Recognising a strand-and-loop surface on a DUF1651 protein

A surface that mixes hydrocarbon side chains, exposed backbone and charged groups sets a binder several tasks at once. It must cover the nonpolar parts while replacing the hydrogen bonds that polar groups lose when water leaves. The target here, a DUF1651 domain-containing protein from Synechococcales, presents such a surface to a helical minibinder of 71 residues.

Target sequence: MATQWWVRPRFDGGCDYVRLRLDGSPAADPAGNVEWIEGSHLPPQMPLLKKRLWFSAELAQRRQLQLQASGFEPSQPVF

Starting binder: SRDILLRKKQLGREHQEAVDRYLRAIAYYARRVEASGGRDEFDVEQLQYLEELLPEKMDEYFAEDRRRRAQ

Predicted starting complex, target first:
């Protein structure tokens, strides 16, 4: 499965993150199969989940453009 | 939980330490969830997420260990 990460650094040395994964989900709403997780991460603490949503591929692409506009950049996994 | 502990022992030392960090966080949120009777939705979601995430990370750690031993 393809997984994509977006990260925006924070001044405290941590980051805001978004992880997307193309995934069939039995709990997904009928709109889509892209799992979209937003959160924050301040090592060495474990990551914090803030939102988990499922989007269509089309909506996920539009949301990624919004992330880019907000200062997120594509990244390797941060956890 | 018994399966996680058995699998952990099969990992290399660095990866066992990483799994232990996840287990400590899970224990932290489990205590909070128990104390609130499940009424704090934030803590419930964190616990559920970490419990889902750990097996995925362990699979990654096993793949890394296999790759390292094959090299």
């Amino acid at each position: 499965m393809a997984t994509q990460w977006w990260v925006r650094p924070r001044f405290d040395g941590g980051c805001d993150y978004v992880r997307l994964r193309l995934d069939g989900s039995p709990a997904a709403d009928p709109a889509g199969n892209v799992e979209w997780i937003e959160g924050s991460h301040l090592p060495p603490q474990m990551p914090l989940l803030k939102k988990r949503l499922w989007f269509s591929a089309e909506l996920a692409q539009r949301r990624q453009l919004q992330l880019q506009a907000s200062g997120f950049e594509p990244s390797q996994p941060v956890f | 939980s018994r399966d996680i502990l058995l699998r952990k022992k099969q990992l290399g030392r660095e990866h066992q330490e990483a799994v232990d960090r996840y287990l400590r966080a899970i224990a932290y949120y489990a205590r909070r969830v128990e104390a609130s009777g499940g009424r704090d939705e934030f803590d419930v979601e964190q616990l559920q997420y970490l419990e889902e995430l750990l097996p995925e990370k362990m699979d990654e750690y096993f793949a890394e260990d296999r790759r390292r031993r094959a090299q």

Every structure and every verdict on binding here comes from computation, and none from measurement.

At the start, binder Y22 and A25 in helix 2 rest on M46 in a target loop. Along helix 3, Q46 hydrogen-bonds to the backbone of target L49, Y49 covers target I37 and L49, and L53 and K57 meet target F79. Binder E52 forms a salt bridge with target R52, as E56 does with target R19 and R21. Each variant is made from the best design so far and compared with it, and edits always name binder residues.

The first variant combines R2P, R21G, F42W and E45Q. Binder R2, in helix 1, has no lasting contact; R21 grazes target M46, F42 target L48 and L49, and E45 target L49. The predicted binding call is essentially no change, and the edits are dropped. W42 gains a contact with target K50, to no evident net benefit.

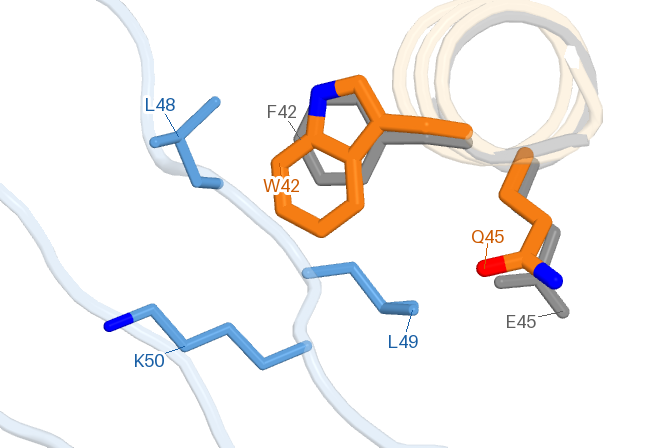
F42W and E45Q beside target L48, L49 and K50, with old side chains gray, new ones orange and target residues blue. Each close-up shows one of several predicted models, with close polar atoms joined by dashes; the discussion ignores those that don't recur across predictions.

Q46R, Y49F and L53W alter the backbone bond to target L49 and the packing on target I37, L49 and F79. The expected effect on affinity is detrimental. The variant has no reliable placement, perhaps because arginine or tryptophan is too large here.

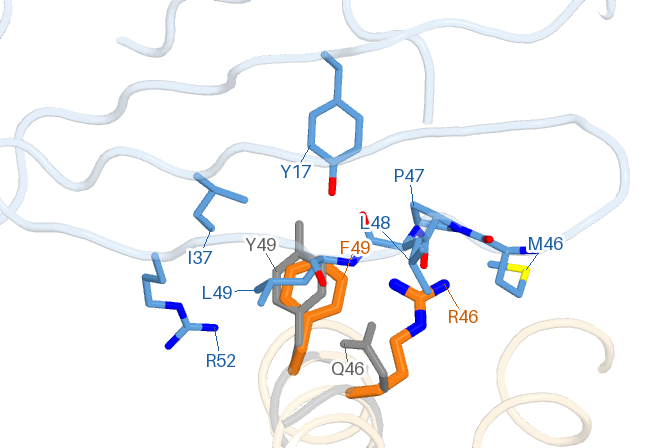
Y49F and Q46R on the earlier pose, near target I37, L48 and L49.

L50E, E52A, E56M and K57V replace a leucine grazing target M46, both salt-bridging glutamates and the lysine on target F79. These substitutions are predicted to reduce affinity. No clear binding mode emerges, though removing acids opposite arginines is a plausible cost.

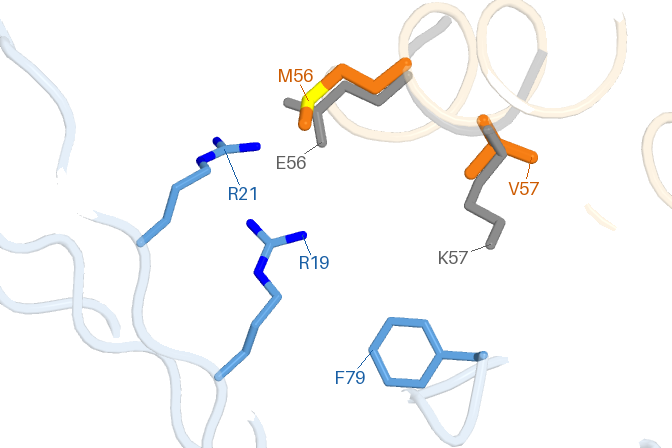
E56M and K57V on the earlier pose, with target R19, R21 and F79.

L50Q alone changes that same helix 3 leucine beside target M46. The computed binding call is a large gain, and this becomes the best design so far. Q50 hydrogen-bonds to the backbone of target P47, while binder Y49 adds a hydrogen bond to target Y17 and packing against target L48. The amide probably satisfies an exposed backbone group and helps seat the helix.

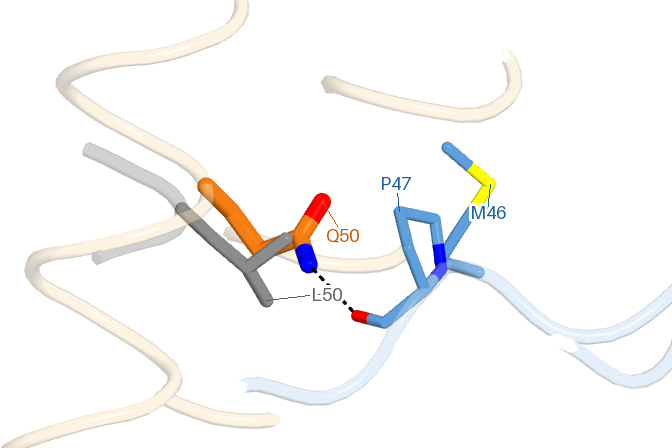
L50Q beside target M46 and P47.

Y22F, F42D and Y49W change three rings, which now touch target M46, target L48 and the patch around target I37, respectively. The predicted effect on affinity is strongly detrimental. The new contacts are uncertain; a charge beside leucine or an oversized ring could contribute.

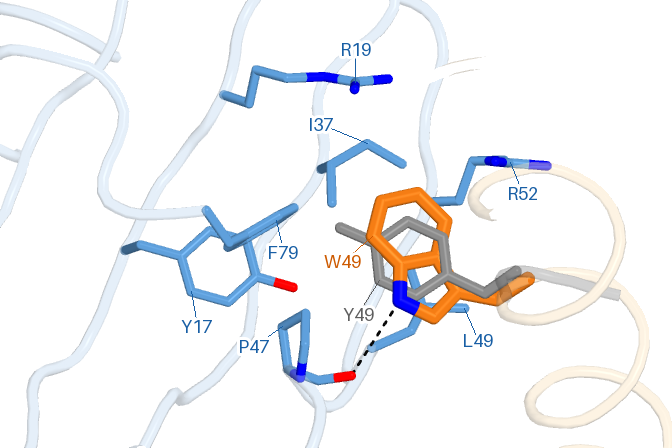
Y49W among target Y17, I37, P47, L49 and F79.

R21W, E45M and Q46L replace an arginine now lying on target M46, a glutamate skimming target L49 and the glutamine bonded to that leucine's backbone. The substitutions sharply reduce modelled affinity. No dependable pose results, and leucine's inability to make the glutamine's hydrogen bond is one possible cause.

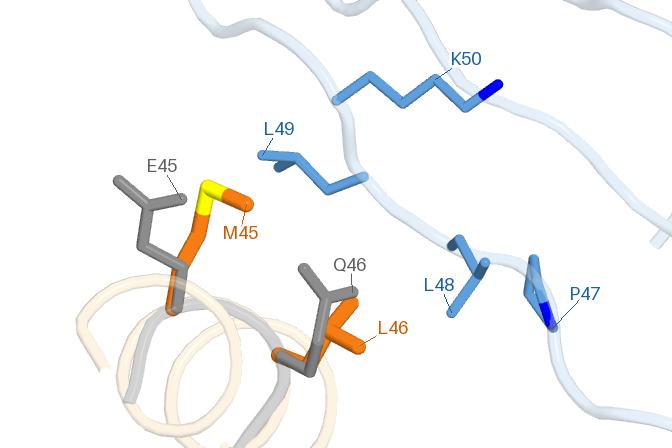
Q46L and E45M on the earlier pose, along target P47 to K50.

Y22I, F42I, E45W and E52Y alter residues facing target M46, L48, L49 and R52, respectively. The predicted binding call is a large loss. The geometry is unresolved, but two aromatic contacts and a salt bridge are presumably hard to give up together.

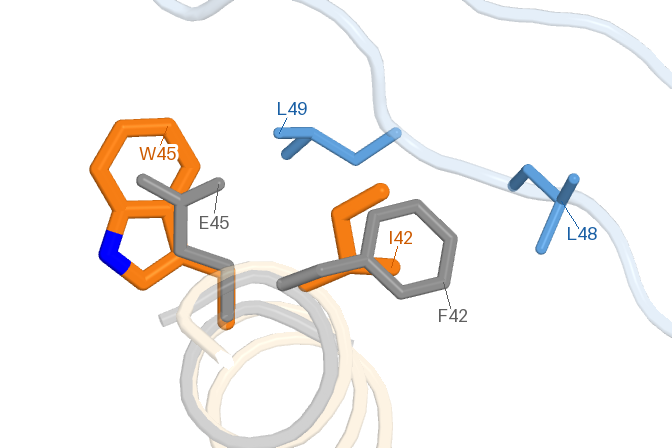
F42I and E45W on the earlier pose, beside target L48 and L49.

Y22F alone removes the hydroxyl from the ring on target M46. The computed effect on affinity is strongly detrimental. F22 still lies against the methionine, so the contacts do not explain the result.

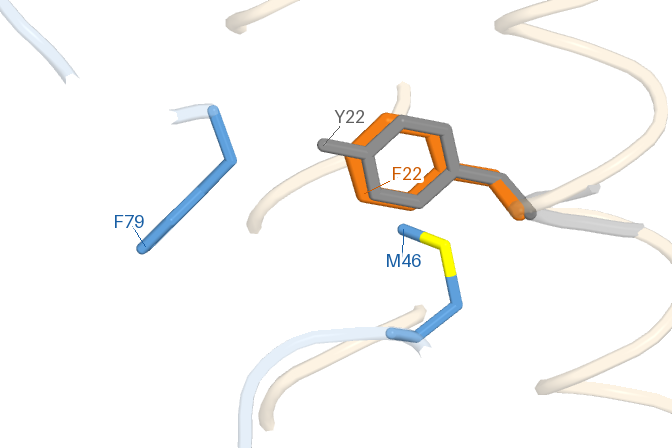
Y22F with target M46 and F79.

R21Y, Y49I, Q50V and L53R change side chains that meet target M46, the I37 patch, the P47 backbone and F79. The substitutions are expected to reduce affinity greatly. The binder cannot be placed with confidence. Valine cannot keep the backbone bond, and arginine may suit the nonpolar surface poorly.

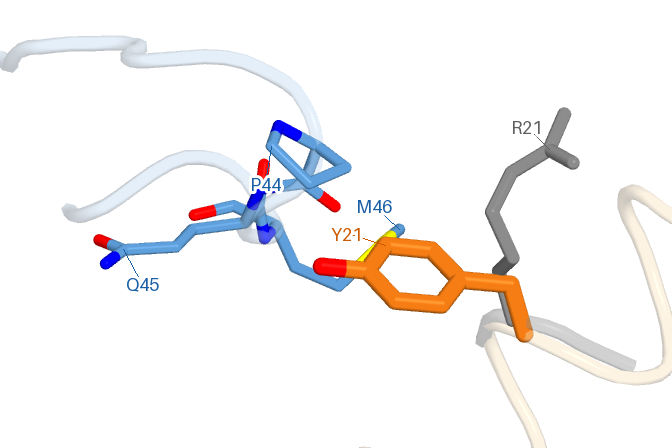
R21Y on the earlier pose, near target P44, Q45 and M46.

Y49F trims a tyrosine that hydrogen-bonds to target Y17 and covers target I37, P47, L48 and L49. The predicted binding call is a gain, and the edit is kept. F49 holds target I37, P47 and L49 and reaches target F79, although the hydrogen bond goes and both F49 and F42 cease packing against target L48. Without its hydroxyl, the ring may settle better into the nonpolar patch.

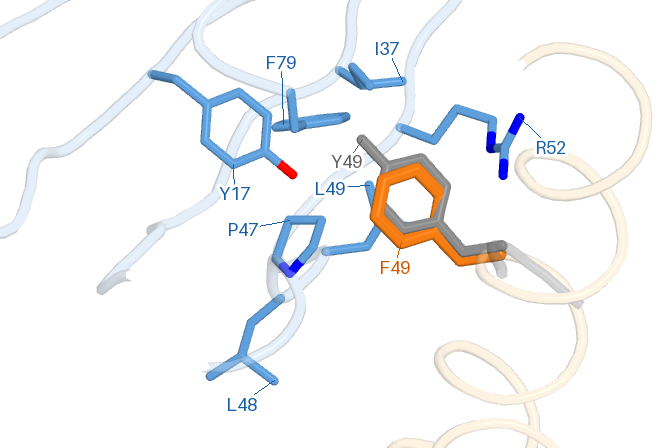
Y49F among target Y17, I37, P47, L49 and F79.

Y22F, at the contact with target M46, is now made alongside binder F49. The expected effect on affinity is detrimental. The ring keeps its contact, binder Q50 also meets the methionine, and binder E52 no longer sits near the like charge of target E35. None of this accounts for the loss.

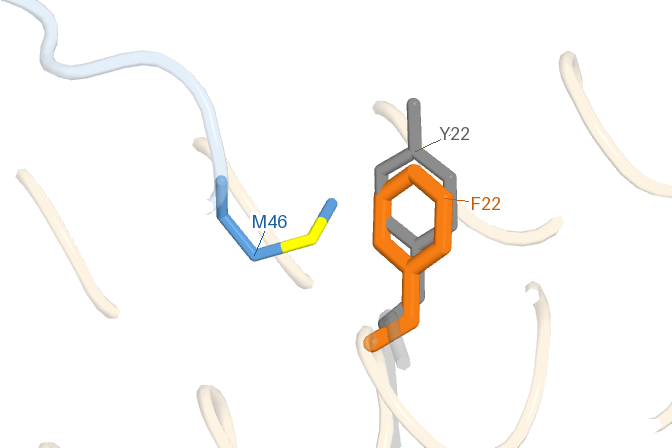
Y22F against target M46.

R2L, R21A, E34A and Q50L come together. Binder R2 and E34 have no steady contact, R21 brushes target P44 and M46, and Q50 bonds to the backbone of target P47. The substitutions enhance predicted affinity, and all are carried forward. L50 packs against target M46, while binder Q46 takes over the bond to target P47 and also meets target L48. Binder E52 again loses its closeness to target E35. Leucine may be acceptable now because another glutamine serves the backbone, though no single edit can be credited.

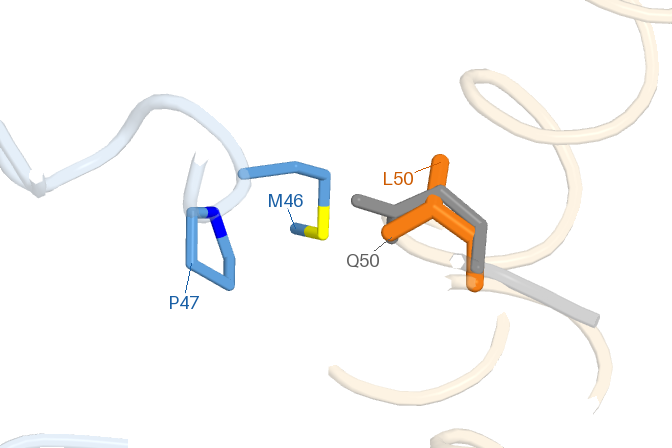
Q50L beside target M46 and P47.

Y22I, Y29D and L53F replace the ring on target M46, a helix 2 tyrosine grazing target L48 and the leucine on target F79. The modelled binding call is a large loss. Without a trustworthy pose, poorer fit at either nonpolar contact is only a conjecture.

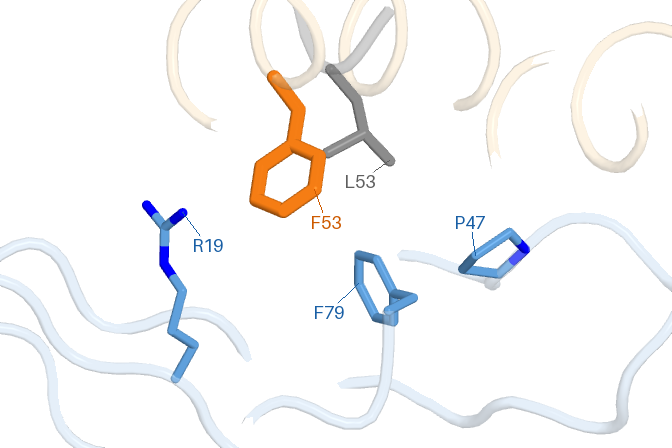
L53F near target R19, P47 and F79.

A21L, Y22W and L53A enlarge two residues beside target M46 and shorten the one on target F79. The predicted effect on affinity is strongly detrimental. The complex is poorly defined; crowding at one site and a gap at the other could both matter.

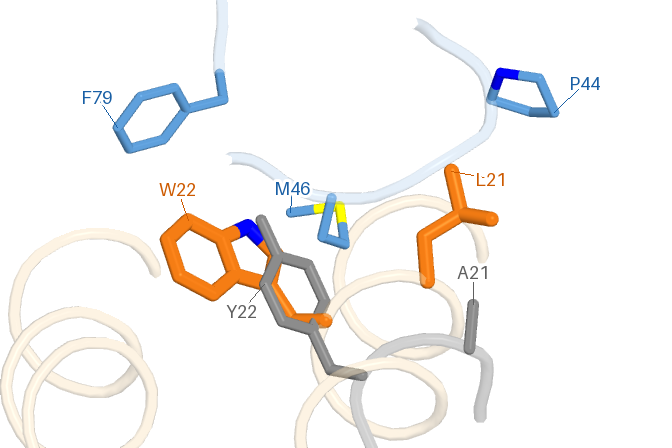
Y22W and A21L with target P44, M46 and F79.

Y22A removes the ring on target M46 altogether. The substitution greatly reduces computed affinity. A22 still touches the methionine, but binder Q46 loses its bond to target P47 and shifts its packing from target L48 to L49. Binder F42 regains target L48, and binder E52 nears target E35. The ring's bulk may help set the position of the whole binder.

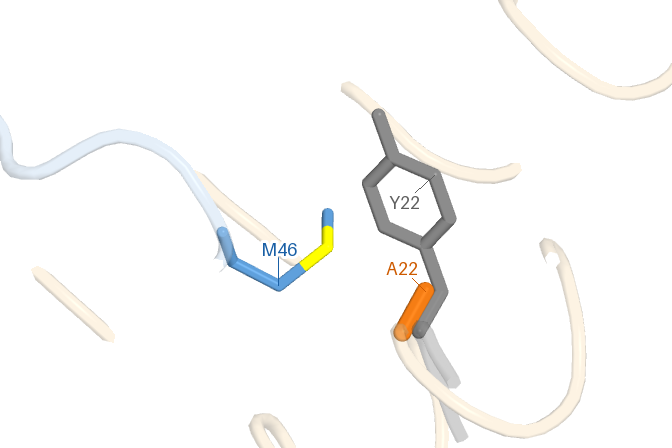
Y22A beside target M46.

F42L, E45Q, F49K and E56N alter two light contacts near target L49, the ring on the target's I37 patch and the salt bridge to target R21. The expected binding call is a large loss. No convincing pose is found, and burying a lysine among hydrocarbons is a likely penalty.

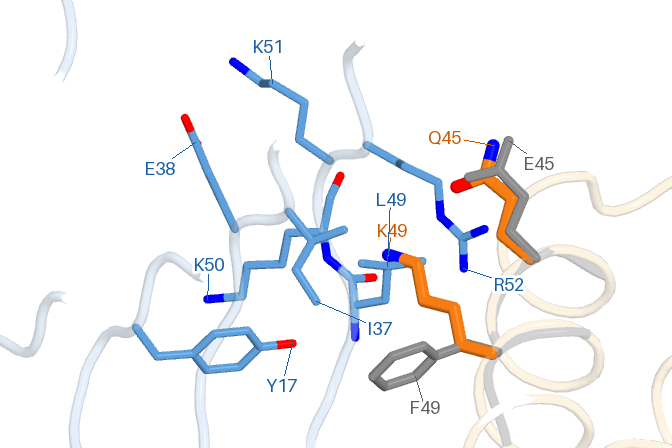
F49K and E45Q on the earlier pose, near target Y17, I37, L49 and R52.

Y22F, E45N and P55A change the ring on target M46, the glutamate skimming target L49 and a helix 3 proline with no steady contact. The predicted effect on affinity is beneficial, and all three are kept. F22 and N45 retain the old contacts, binder L53 adds target P47, and binder K57 stops packing against target F79. Since Y22F alone lost in two earlier settings, its companions may be responsible. Alanine could, for instance, regularise a helix that proline distorts.

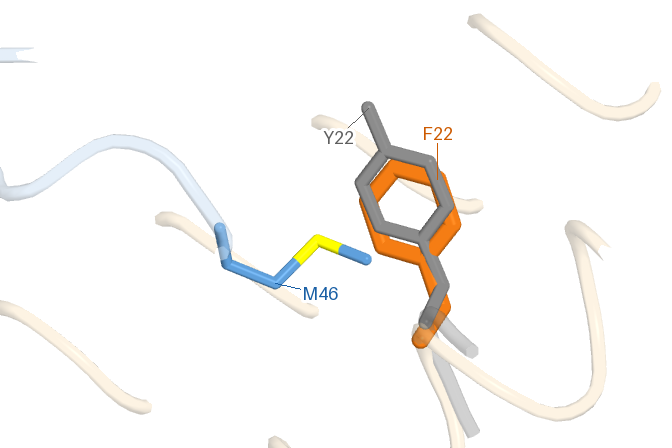
Y22F at target M46.

L50Y puts a ring in place of the leucine on target M46. The substitution is predicted to reduce affinity sharply. Y50 touches target M46 and P47 and bonds to the proline's backbone, and binder E56 regains target R19. However, binder A25 loses target M46, and binder Q46 loses its bond to target P47 and its packing on target L48. The tyrosine seems to win its contacts by displacing those of its neighbours.

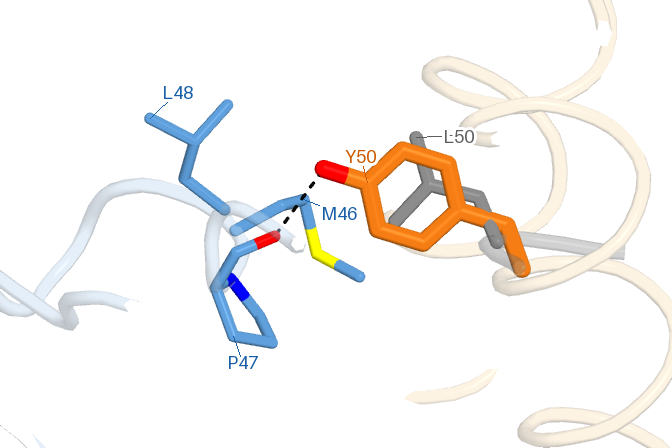
L50Y with target M46, P47 and L48.

The best design overall carries R2L, R21A, Y22F, E34A, E45N, Y49F and P55A, with position 50 back at leucine. It is predicted to bind far better than the start, through a confidently modelled interface.

Final binder: SLDILLRKKQLGREHQEAVDAFLRAIAYYARRVAASGGRDEFDVNQLQFLEELLAEKMDEYFAEDRRRRAQ

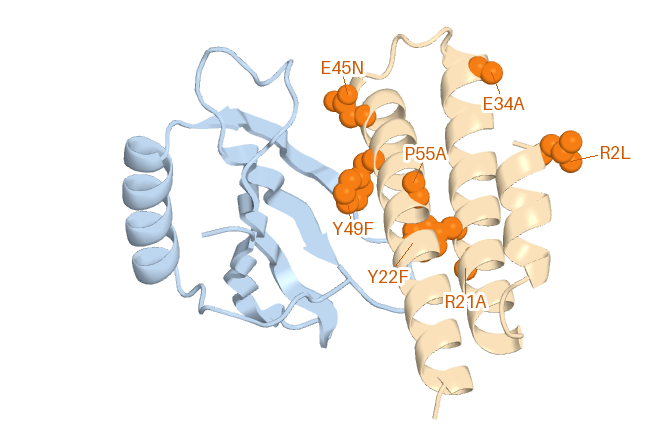
The final complex, with the target pale blue, the binder pale orange and side chains that differ from the start as orange spheres.

For this target, the predictions favor a closely fitted nonpolar face with polar groups aimed at backbone and charges. Binder position 49 does best with phenylalanine over target I37, P47, L49 and F79, supported by leucine at 53. Target M46 is enclosed by tyrosine or phenylalanine at binder position 22, alanine at 25 and leucine at 50, with tyrosine preferred at 22 in direct comparisons. Glutamine at binder position 46 serves the backbone of target L49, and glutamine at either 46 or 50 serves that of target P47. Binder E52 and E56 answer target R52 and R21.

The predictions disfavor alanine at binder position 22 and tyrosine at 50. They also disfavor replacing Q46, L53 or the two glutamates, or putting a charge or a larger ring at 49, although that evidence comes only from combined edits.